The target is a WG repeat-containing protein.

Target sequence: MKNNQAVFDIFFDNIARYDNFISVTIANKIGVMDENLNWLILPKFEEFKKLGKNHYQITLDGKIGLLDGNLHTILEPKYDYIGENFINGFAKIGLNDKYGFIGENGEIIEPRFDF

Starting nanobody, numbered sequentially along the chain: QVQLVESGGGLVQAGGSLRLSCAASGRTSSIYLMGWFRQAPGKEREFVAVVNVNTGNTDYAHSVKGRFTISRDNAKNTVYLQMNSLKPEDTAVYYCAVLSGTSPDSLRLYWGQGTQVTVSS

In silico complex, binder last:
């Protein structure tokens, strides 16, 4: 059924499943629920996506941060970009045309190096 | 199936106040979130305010924080939006929304038909 009435009655924008969580997108904001449908994070992120095996990249107010596999913040959403992978346990992070690194366990070298 | 009926919209001058209400009916036993969203002409529908039905915790769009208050009457499955200090940029159709379901695969977001709010300068 594809008419506008049916769409308004029965559906939300997007749902994605992860290992122990689901993400729910409502009007371009992403929240996170556990598998028992308890809210872990009410809808607020512009992006929520997996990075590596056990981490999640978030975007809030246009800035990038990082959560671990238990949704604890290991990088506050203050950065302009994050690398797609951990290499030897670190991912590149960028801010104001400088780069630094974030470790899988939250070890940080703040952006200070020129590209 | 969940049905939603909004009311309380209208025309108001800048600086004024309005209170919207939304009554949910039908299969209301598994509601996890109730909220208000809005759509101005030519723009996408945007988040305004939500409440976690189980905890009562709320969240607001930055543009309305401090001016709008979401509240809920648990006994009646009714959610309210108190809108104070209204601005012309708040002009939009306001939609009530409810997230309901019994499993991750059955979660659905239900929308009301909307109520117009017009704020004149």
């Amino acid at each position: 059924m594809k008419n506008n009435q049916a769409v308004f009655d029965i559906f939300f924008d997007n749902i994605a499943r992860y290992d122990n969580f689901i993400s729910v997108t409502i009007a371009n904001k992403i929240g996170v629920m556990d598998e028992n449908l308890n809210w872990l994070i009410l809808p607020k992120f512009e992006e929520f996506k997996k990075l590596g095996k056990n981490h999640y990249q978030i975007t809030l107010d246009g800035k990038i941060g990082l959560l671990d596999g238990n949704l604890h913040t290991i990088l506050e959403p203050k950065y302009d970009y994050i690398g797609e992978n951990f290499i030897n346990g670190f991912a590149k992070i960028g801010l104001n045309d400088k780069y630094g690194f974030i470790g899988e366990n939250g070890e940080i070298i703040e952006p200070r190096f020129d590209f | 199936q969940v049905q939603l009926v909004e009311s309380g919209g209208g025309l108001v001058q800048a600086g004024g106040s309005l209170r919207l209400s939304c009554a949910a009916s039908g299969r209301t036993s598994s509601i996890y979130l109730m909220g208000w969203f809005r759509q101005a002409p030519g723009k996408e529908r945007e988040f305004v305010a939500v409440v976690n039905v189980n905890t009562g915790n709320t969240d607001y769009a930055h543009s309305v924080k401090g001016r709008f208050t979401i509240s809920r009457d648990n006994a009646k499955n009714t959610v309210y939006l108190q809108m104070n200090s209204l601005k012309p940029e708040d002009t939009a159709v306001y939609y009530c929304a409810v997230l309901s379901g019994t499993s991750p695969d059955s979660l659905r977001l239900y929308w009301g038909q909307g109520t117009q709010v017009t704020v004149s300068s």

All structures and binding effects here come from computation rather than measurement.

## Mutant 1

Do the binder swaps Leu33Tyr and Leu109Ile weaken or strengthen the predicted grip on the target?

Result: They weaken it. Leu33 in CDR1 rests against target Trp39 and Pro43, and Leu109 in CDR3 against target Ile26. The mutant has no reliable pose, and either swap could be responsible. The starting design remains the parent sequence, which changes only when a mutant beats it.

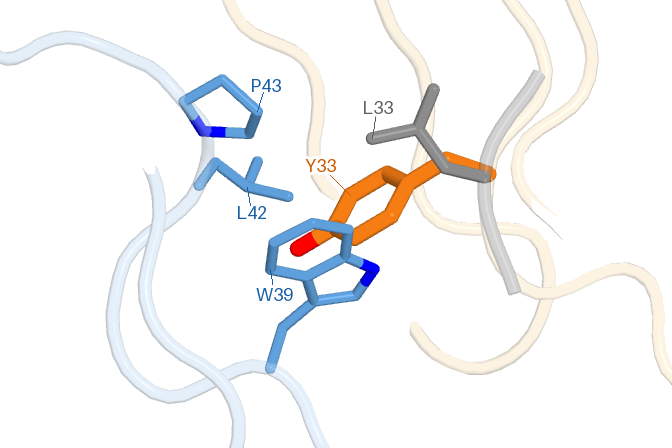
Leu33Tyr overlaid on the parent pose near Trp39, Leu42 and Pro43, with the old side chain gray, the new one orange and target residues blue. These views use one predicted model apiece and draw its polar contacts as dashes; the description keeps to bonds found in a majority of the models.

## Mutant 2

Are Pro104Val and Leu109Ala expected to enhance or reduce affinity?

Result: Expected to reduce it greatly. Pro104 in CDR3 lies against target Ile22 and Leu37, while alanine shortens the side chain that meets Ile26. No dependable pose emerges, and this pair alone cannot assign blame.

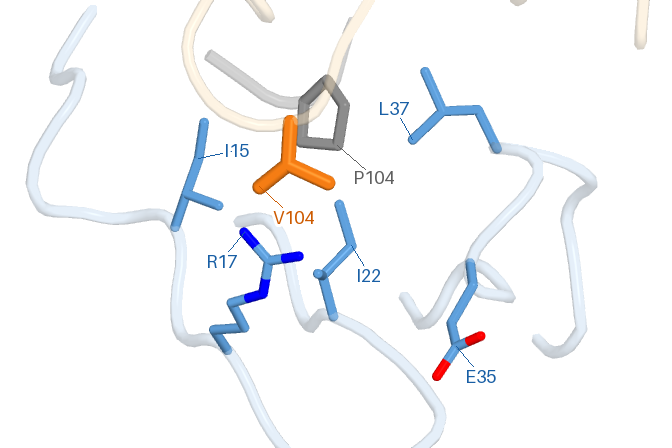
Pro104Val beside target Arg17, Ile22 and Leu37.

## Mutant 3

Where does Leu109Ala alone belong: stronger binder, weaker binder or no change?

Result: A much weaker predicted binder. Alanine's methyl group probably cannot reach target Ile26 as leucine does. This swap could account for the previous loss by itself.

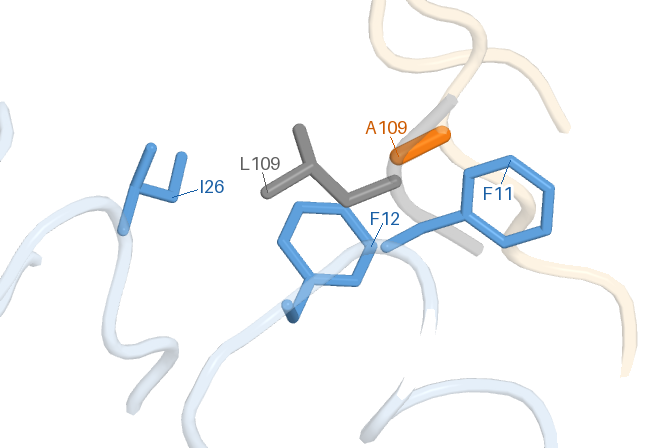
Leu109Ala near target Phe11, Phe12 and Ile26.

## Mutant 4

What do Thr102Val and Asp105Glu, both in CDR3, do to predicted affinity?

Result: Nothing meaningful. Valine, like threonine, only grazes target Leu37. The longer glutamate turns a marginal contact with target Arg17 into a salt bridge, yet the pair brings no net benefit and is dropped.

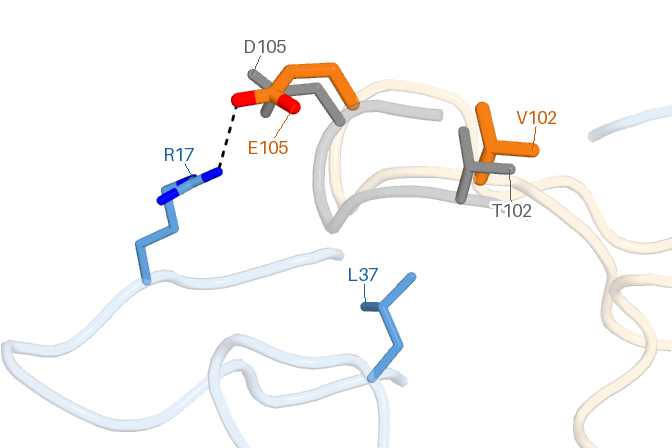
Asp105Glu and Thr102Val with target Arg17 and Leu37.

## Mutant 5

Does Leu109Ser loosen or tighten the modelled grip?

Result: It loosens it sharply, leaving the pose uncertain. Small, polar serine seems a poor substitute for leucine against the hydrocarbon side chain of target Ile26.

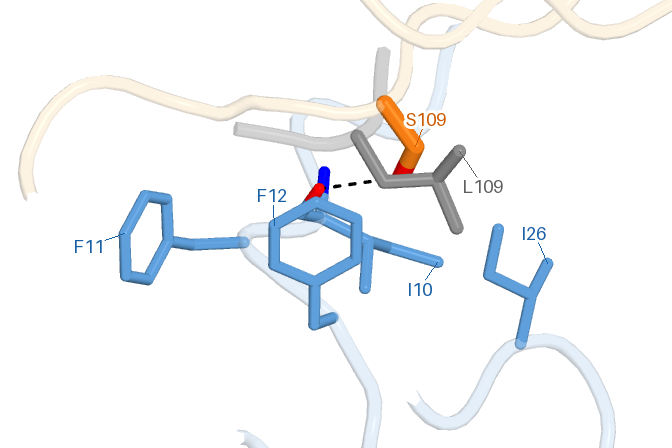
Leu109Ser near target Phe11, Phe12 and Ile26.

## Mutant 6

Should Leu99Gln with Ser103Gly, both in CDR3, be expected to enhance or reduce affinity?

Result: A large reduction is expected. Leu99 nestles among target Val24, Met33 and Trp39, whereas Ser103 just brushes Leu37. No convincing complex forms. A polar amide in that oily patch is the likelier cause, though glycine may also loosen the loop.

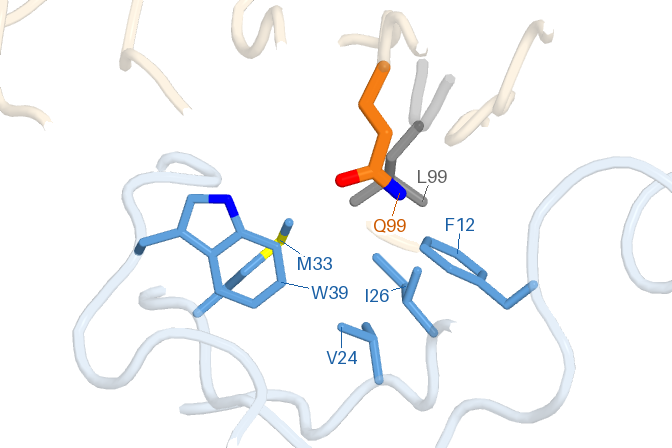
Leu99Gln among target Val24, Met33 and Trp39.

## Mutant 7

Is Leu99Trp with Ser103Met a stronger binder, a weaker one or no different?

Result: Much weaker, by prediction, with no settled pose. Tryptophan is hydrophobic but may be too bulky for leucine's place beside target Val24, Met33 and Trp39. Methionine's share in the loss is unknown.

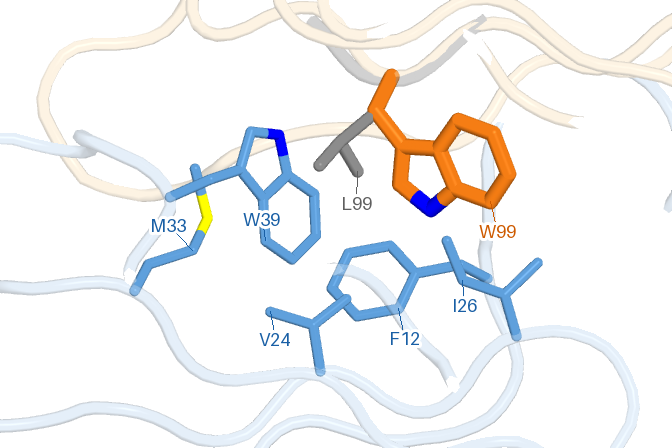
Leu99Trp overlaid on the parent pose near target Val24, Met33 and Trp39.

## Mutant 8

How do Leu109Gln and Tyr110Asn affect computed affinity?

Result: They lower it steeply, and the placement becomes unreliable. Tyr110 in CDR3 has no consistent target contact. Glutamine puts a polar group where leucine meets target Ile26, suggesting that length alone is insufficient, although the second swap clouds the lesson.

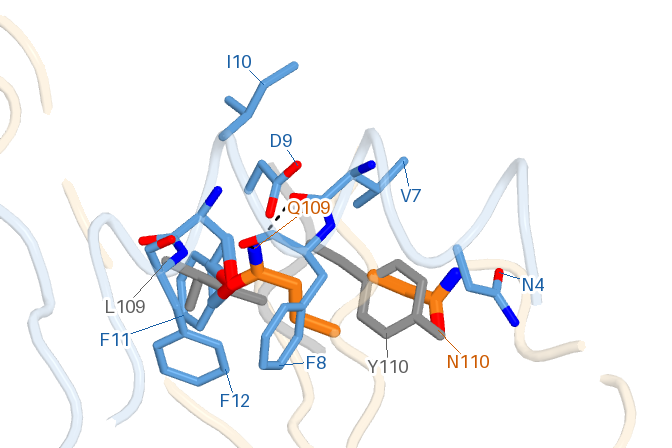
Leu109Gln and Tyr110Asn near target Phe8, Ile10, Phe11 and Phe12.

## Mutant 9

Does Asn52Phe in CDR2 weaken or strengthen the predicted hold?

Result: It weakens it. Asn52 sits against target Trp39 and Leu42, and the mutant cannot be placed with confidence. Despite those hydrophobic neighbours, there may be too little room for a ring.

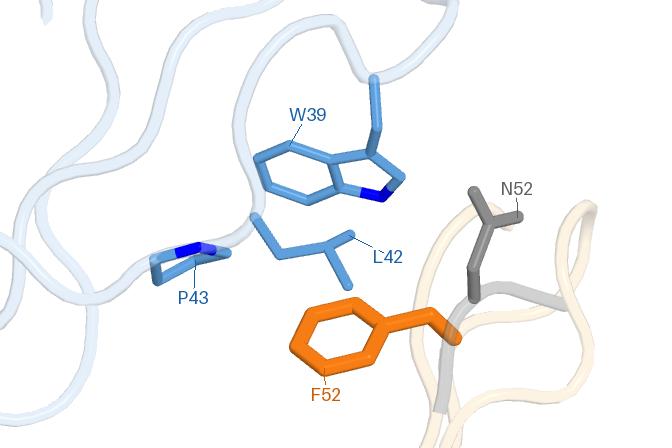
Asn52Phe beside target Trp39, Leu42 and Pro43.

## Mutant 10

Is Tyr110Pro expected to be affinity-enhancing or affinity-reducing?

Result: Expected to be strongly reducing, with no trustworthy pose. Contacts do not explain this, since Tyr110 makes no lasting ones with the target. Proline may distort the backbone next to the binder's Leu109.

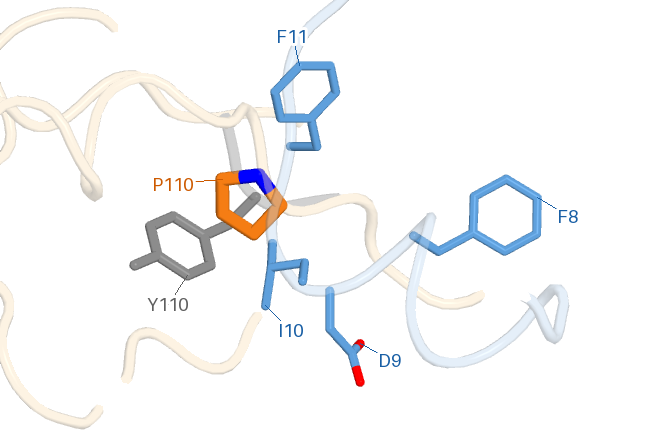
Tyr110Pro overlaid on the parent pose near target Phe8, Ile10 and Phe11.

## Mutant 11

Which bin fits Tyr32Leu in CDR1: stronger, weaker or unchanged?

Result: A stronger predicted binder, and the new parent sequence. Leucine keeps tyrosine's contacts with target Met33 and Leu37 and its backbone hydrogen bond to Trp39. Elsewhere, Leu109 gains target Ile10, while Asn52 loses Leu42 and Leu99 loses Met33. The ring is evidently dispensable, but these shifts do not clearly explain the gain.

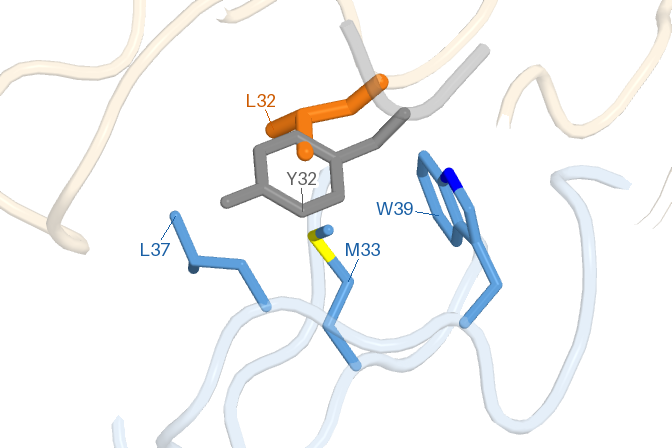
Tyr32Leu with target Met33, Leu37 and Trp39.

## Mutant 12

What do Gly101Tyr and Leu107Tyr in CDR3 do to modelled affinity?

Result: They lower it greatly. In the parent sequence, Gly101 skims target Leu37 and Leu107 leans on Phe12 and Leu37. The mutant finds no firm position, perhaps because one or both rings crowd this surface.

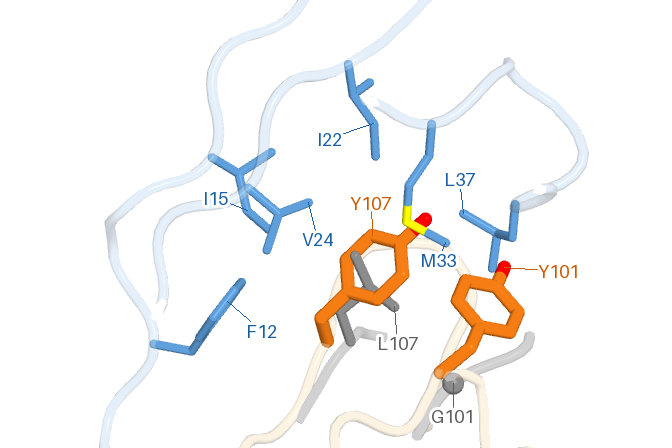
Leu107Tyr and Gly101Tyr overlaid on the parent pose near target Phe12, Ile15 and Leu37.

## Mutant 13

Do Asn52Asp and Pro104Val weaken or strengthen the computed grip?

Result: They strengthen it, and both enter the parent sequence. Aspartate, similar in size to asparagine, stays against target Trp39. Valine keeps proline's contacts with target Arg17 and Ile22 but gives up Leu37, and Leu109 loses Ile10. The contacts offer no clear cause, and neither swap can be credited alone. Valine's success here does fit Leu109Ala being the problem in mutant 2.

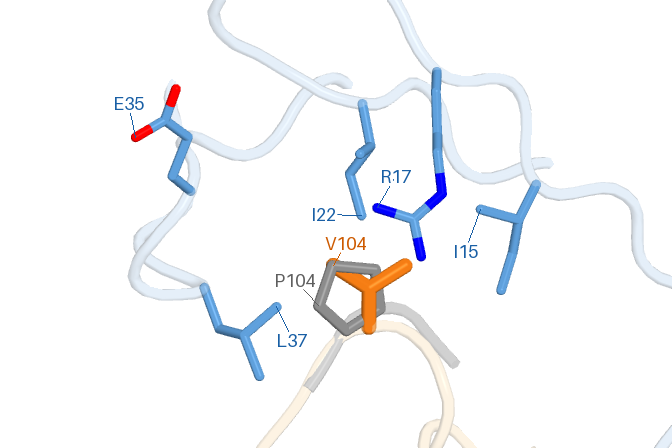
Pro104Val beside target Arg17, Ile22 and Leu37.

## Mutant 14

Is Thr58Val with Asp105Gly expected to enhance or reduce affinity?

Result: Expected to reduce it severely, with the pose in doubt. Thr58 in CDR2 only brushes target Leu42, but Asp105 now forms a salt bridge with target Arg17. Losing that charge is a plausible cause, though it is not tested alone.

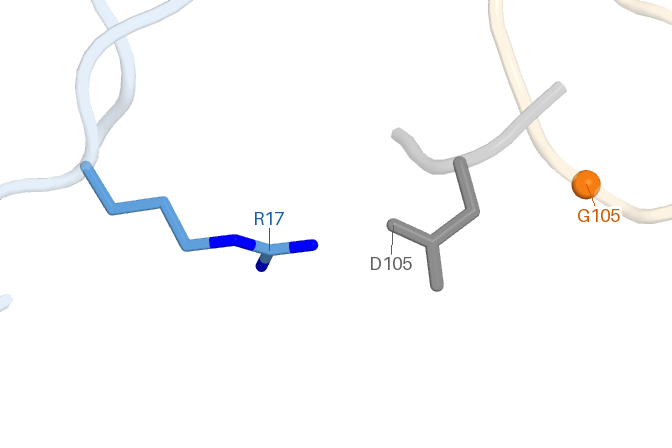
Asp105Gly overlaid on the parent pose near target Arg17.

## Mutant 15

How should Thr58Ser with Asp59Gly in CDR2 be sorted: stronger, weaker or unchanged?

Result: Stronger, by prediction, so both swaps are carried forward. Serine keeps threonine's faint contact with target Leu42, while glycine reduces aspartate's fuller contact to a graze. Removing a charge beside this hydrophobic residue may help, but the two effects cannot be separated.

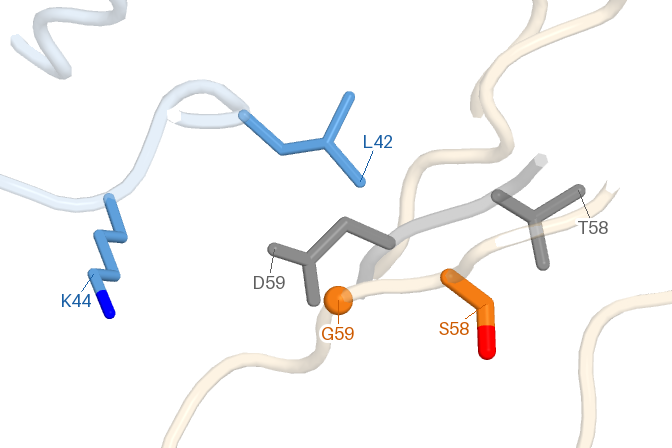
Asp59Gly and Thr58Ser near target Leu42 and Lys44.

## Mutant 16

What does Leu32Trp do to predicted affinity?

Result: It holds about steady, and leucine stays. Tryptophan keeps target Leu37 and the backbone bond to Trp39, and adds Met33, which Leu99 also regains. However, the binder's Val50 loses Leu42 and its Trp111 loses Ile26, so gains and losses may cancel.

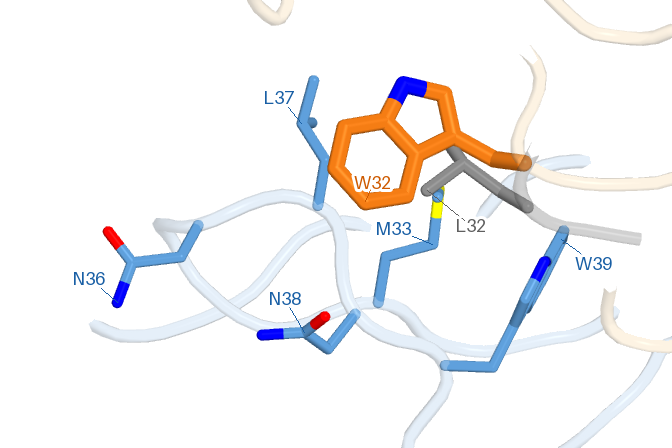
Leu32Trp with target Met33, Leu37 and Trp39.

## Mutant 17

Do Val104Asp and Ser106Ile in CDR3 loosen or tighten the modelled hold?

Result: They loosen it greatly, and no credible pose remains. Val104 lies against target Arg17 and Ile22, while Ser106 has no stable contact. Aspartate could in principle pair with the arginine, but a charge against Ile22 may cost more. Ser106Ile could also contribute.

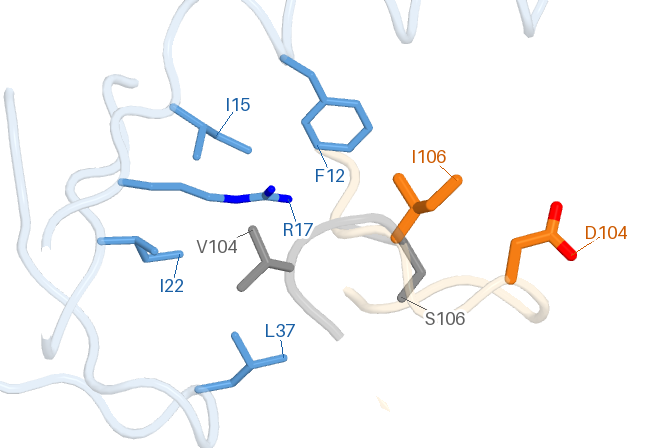
Val104Asp and Ser106Ile overlaid on the parent pose near target Arg17, Ile22 and Leu37.

## Mutant 18

Are Asp52Glu and Leu109Ala expected to be enhancing or reducing?

Result: Expected to reduce affinity sharply, with an unresolved pose. Asp52 touches target Trp39 and Leu42, and Leu109 now spans Phe11 and Ile26. Since Leu109Ala is very damaging alone in mutant 3, little can be concluded about glutamate.

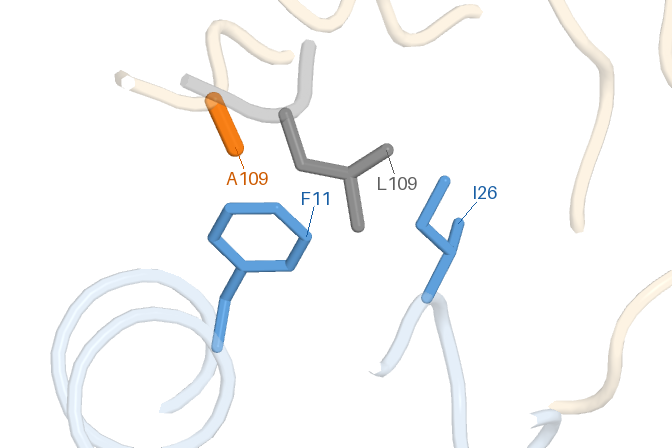
Leu109Ala near target Phe11 and Ile26.

## Mutant 19

Is Ser58Asn with Leu99Ile stronger, weaker or unchanged?

Result: A weaker predicted binder. Asparagine grazes target Leu42 as serine does. Isoleucine keeps leucine's contact with target Trp39 and adds Phe12 and Ile26, so lost contacts do not explain the decline. Its branching near the backbone may fit less well, or asparagine may be responsible.

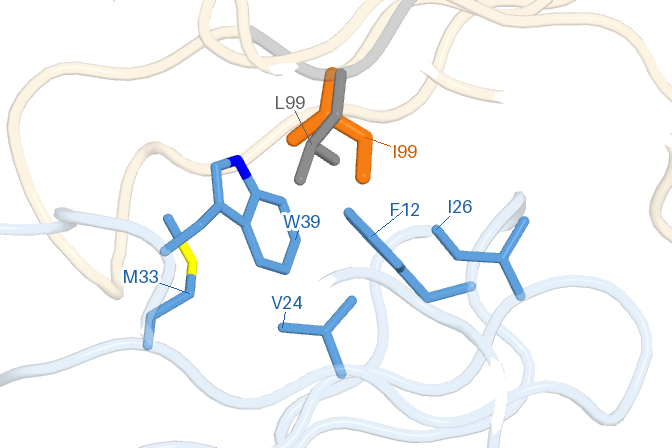
Leu99Ile among target Phe12, Ile26 and Trp39.

## The final design

The best design is mutant 15, carrying Tyr32Leu, Asn52Asp, Thr58Ser, Asp59Gly and Pro104Val. It is predicted to bind far better than the starting nanobody, with a confidently modelled interface.

Final sequence: QVQLVESGGGLVQAGGSLRLSCAASGRTSSILLMGWFRQAPGKEREFVAVVDVNTGNSGYAHSVKGRFTISRDNAKNTVYLQMNSLKPEDTAVYYCAVLSGTSVDSLRLYWGQGTQVTVSS

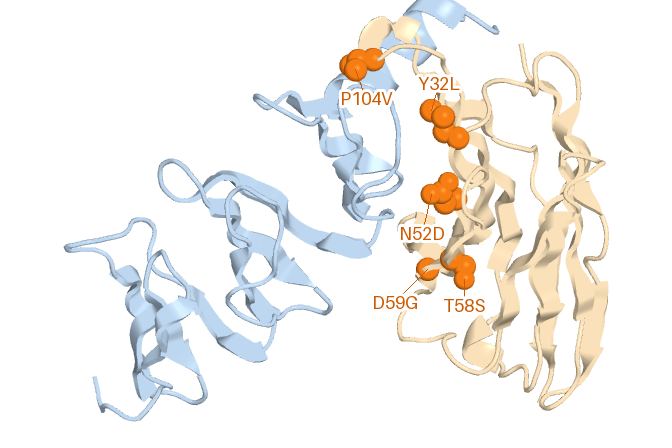
The final complex, with the target pale blue, the binder pale orange and side chains that differ from the start as orange spheres.

## What this target wants

The predictions favor hydrophobic side chains of moderate size in CDR3. Leu109 covers target Phe11 in a helix and Ile26 in a strand, Leu99 meets Trp39, Leu107 meets Ile15 and Leu37, and Val104 meets Arg17 and Ile22. An acidic residue at binder position 105 pairs with target Arg17.

Along the target's loop from Leu37 to Pro43, they favor leucine or tryptophan at binder position 32, whose backbone bonds to Trp39, together with Leu33, Val50, a short side chain at 52 and small residues at 58 and 59. Other binder contacts are present but untested: Phe37 with target Ile26 and Ala27, Glu44 with Asn28, Phe47 with Lys29, Arg108 with Phe8, and Trp111 with Phe11 and Ile26.

The clearest things to avoid are alanine or serine at binder position 109, proline at 110 and phenylalanine at 52. Paired swaps also caution against replacing Leu99, adding rings at 33, 101 or 107, placing a charge at 104 and removing the one at 105. Throughout, the predictions appear to favor a good fit over simply adding contacts.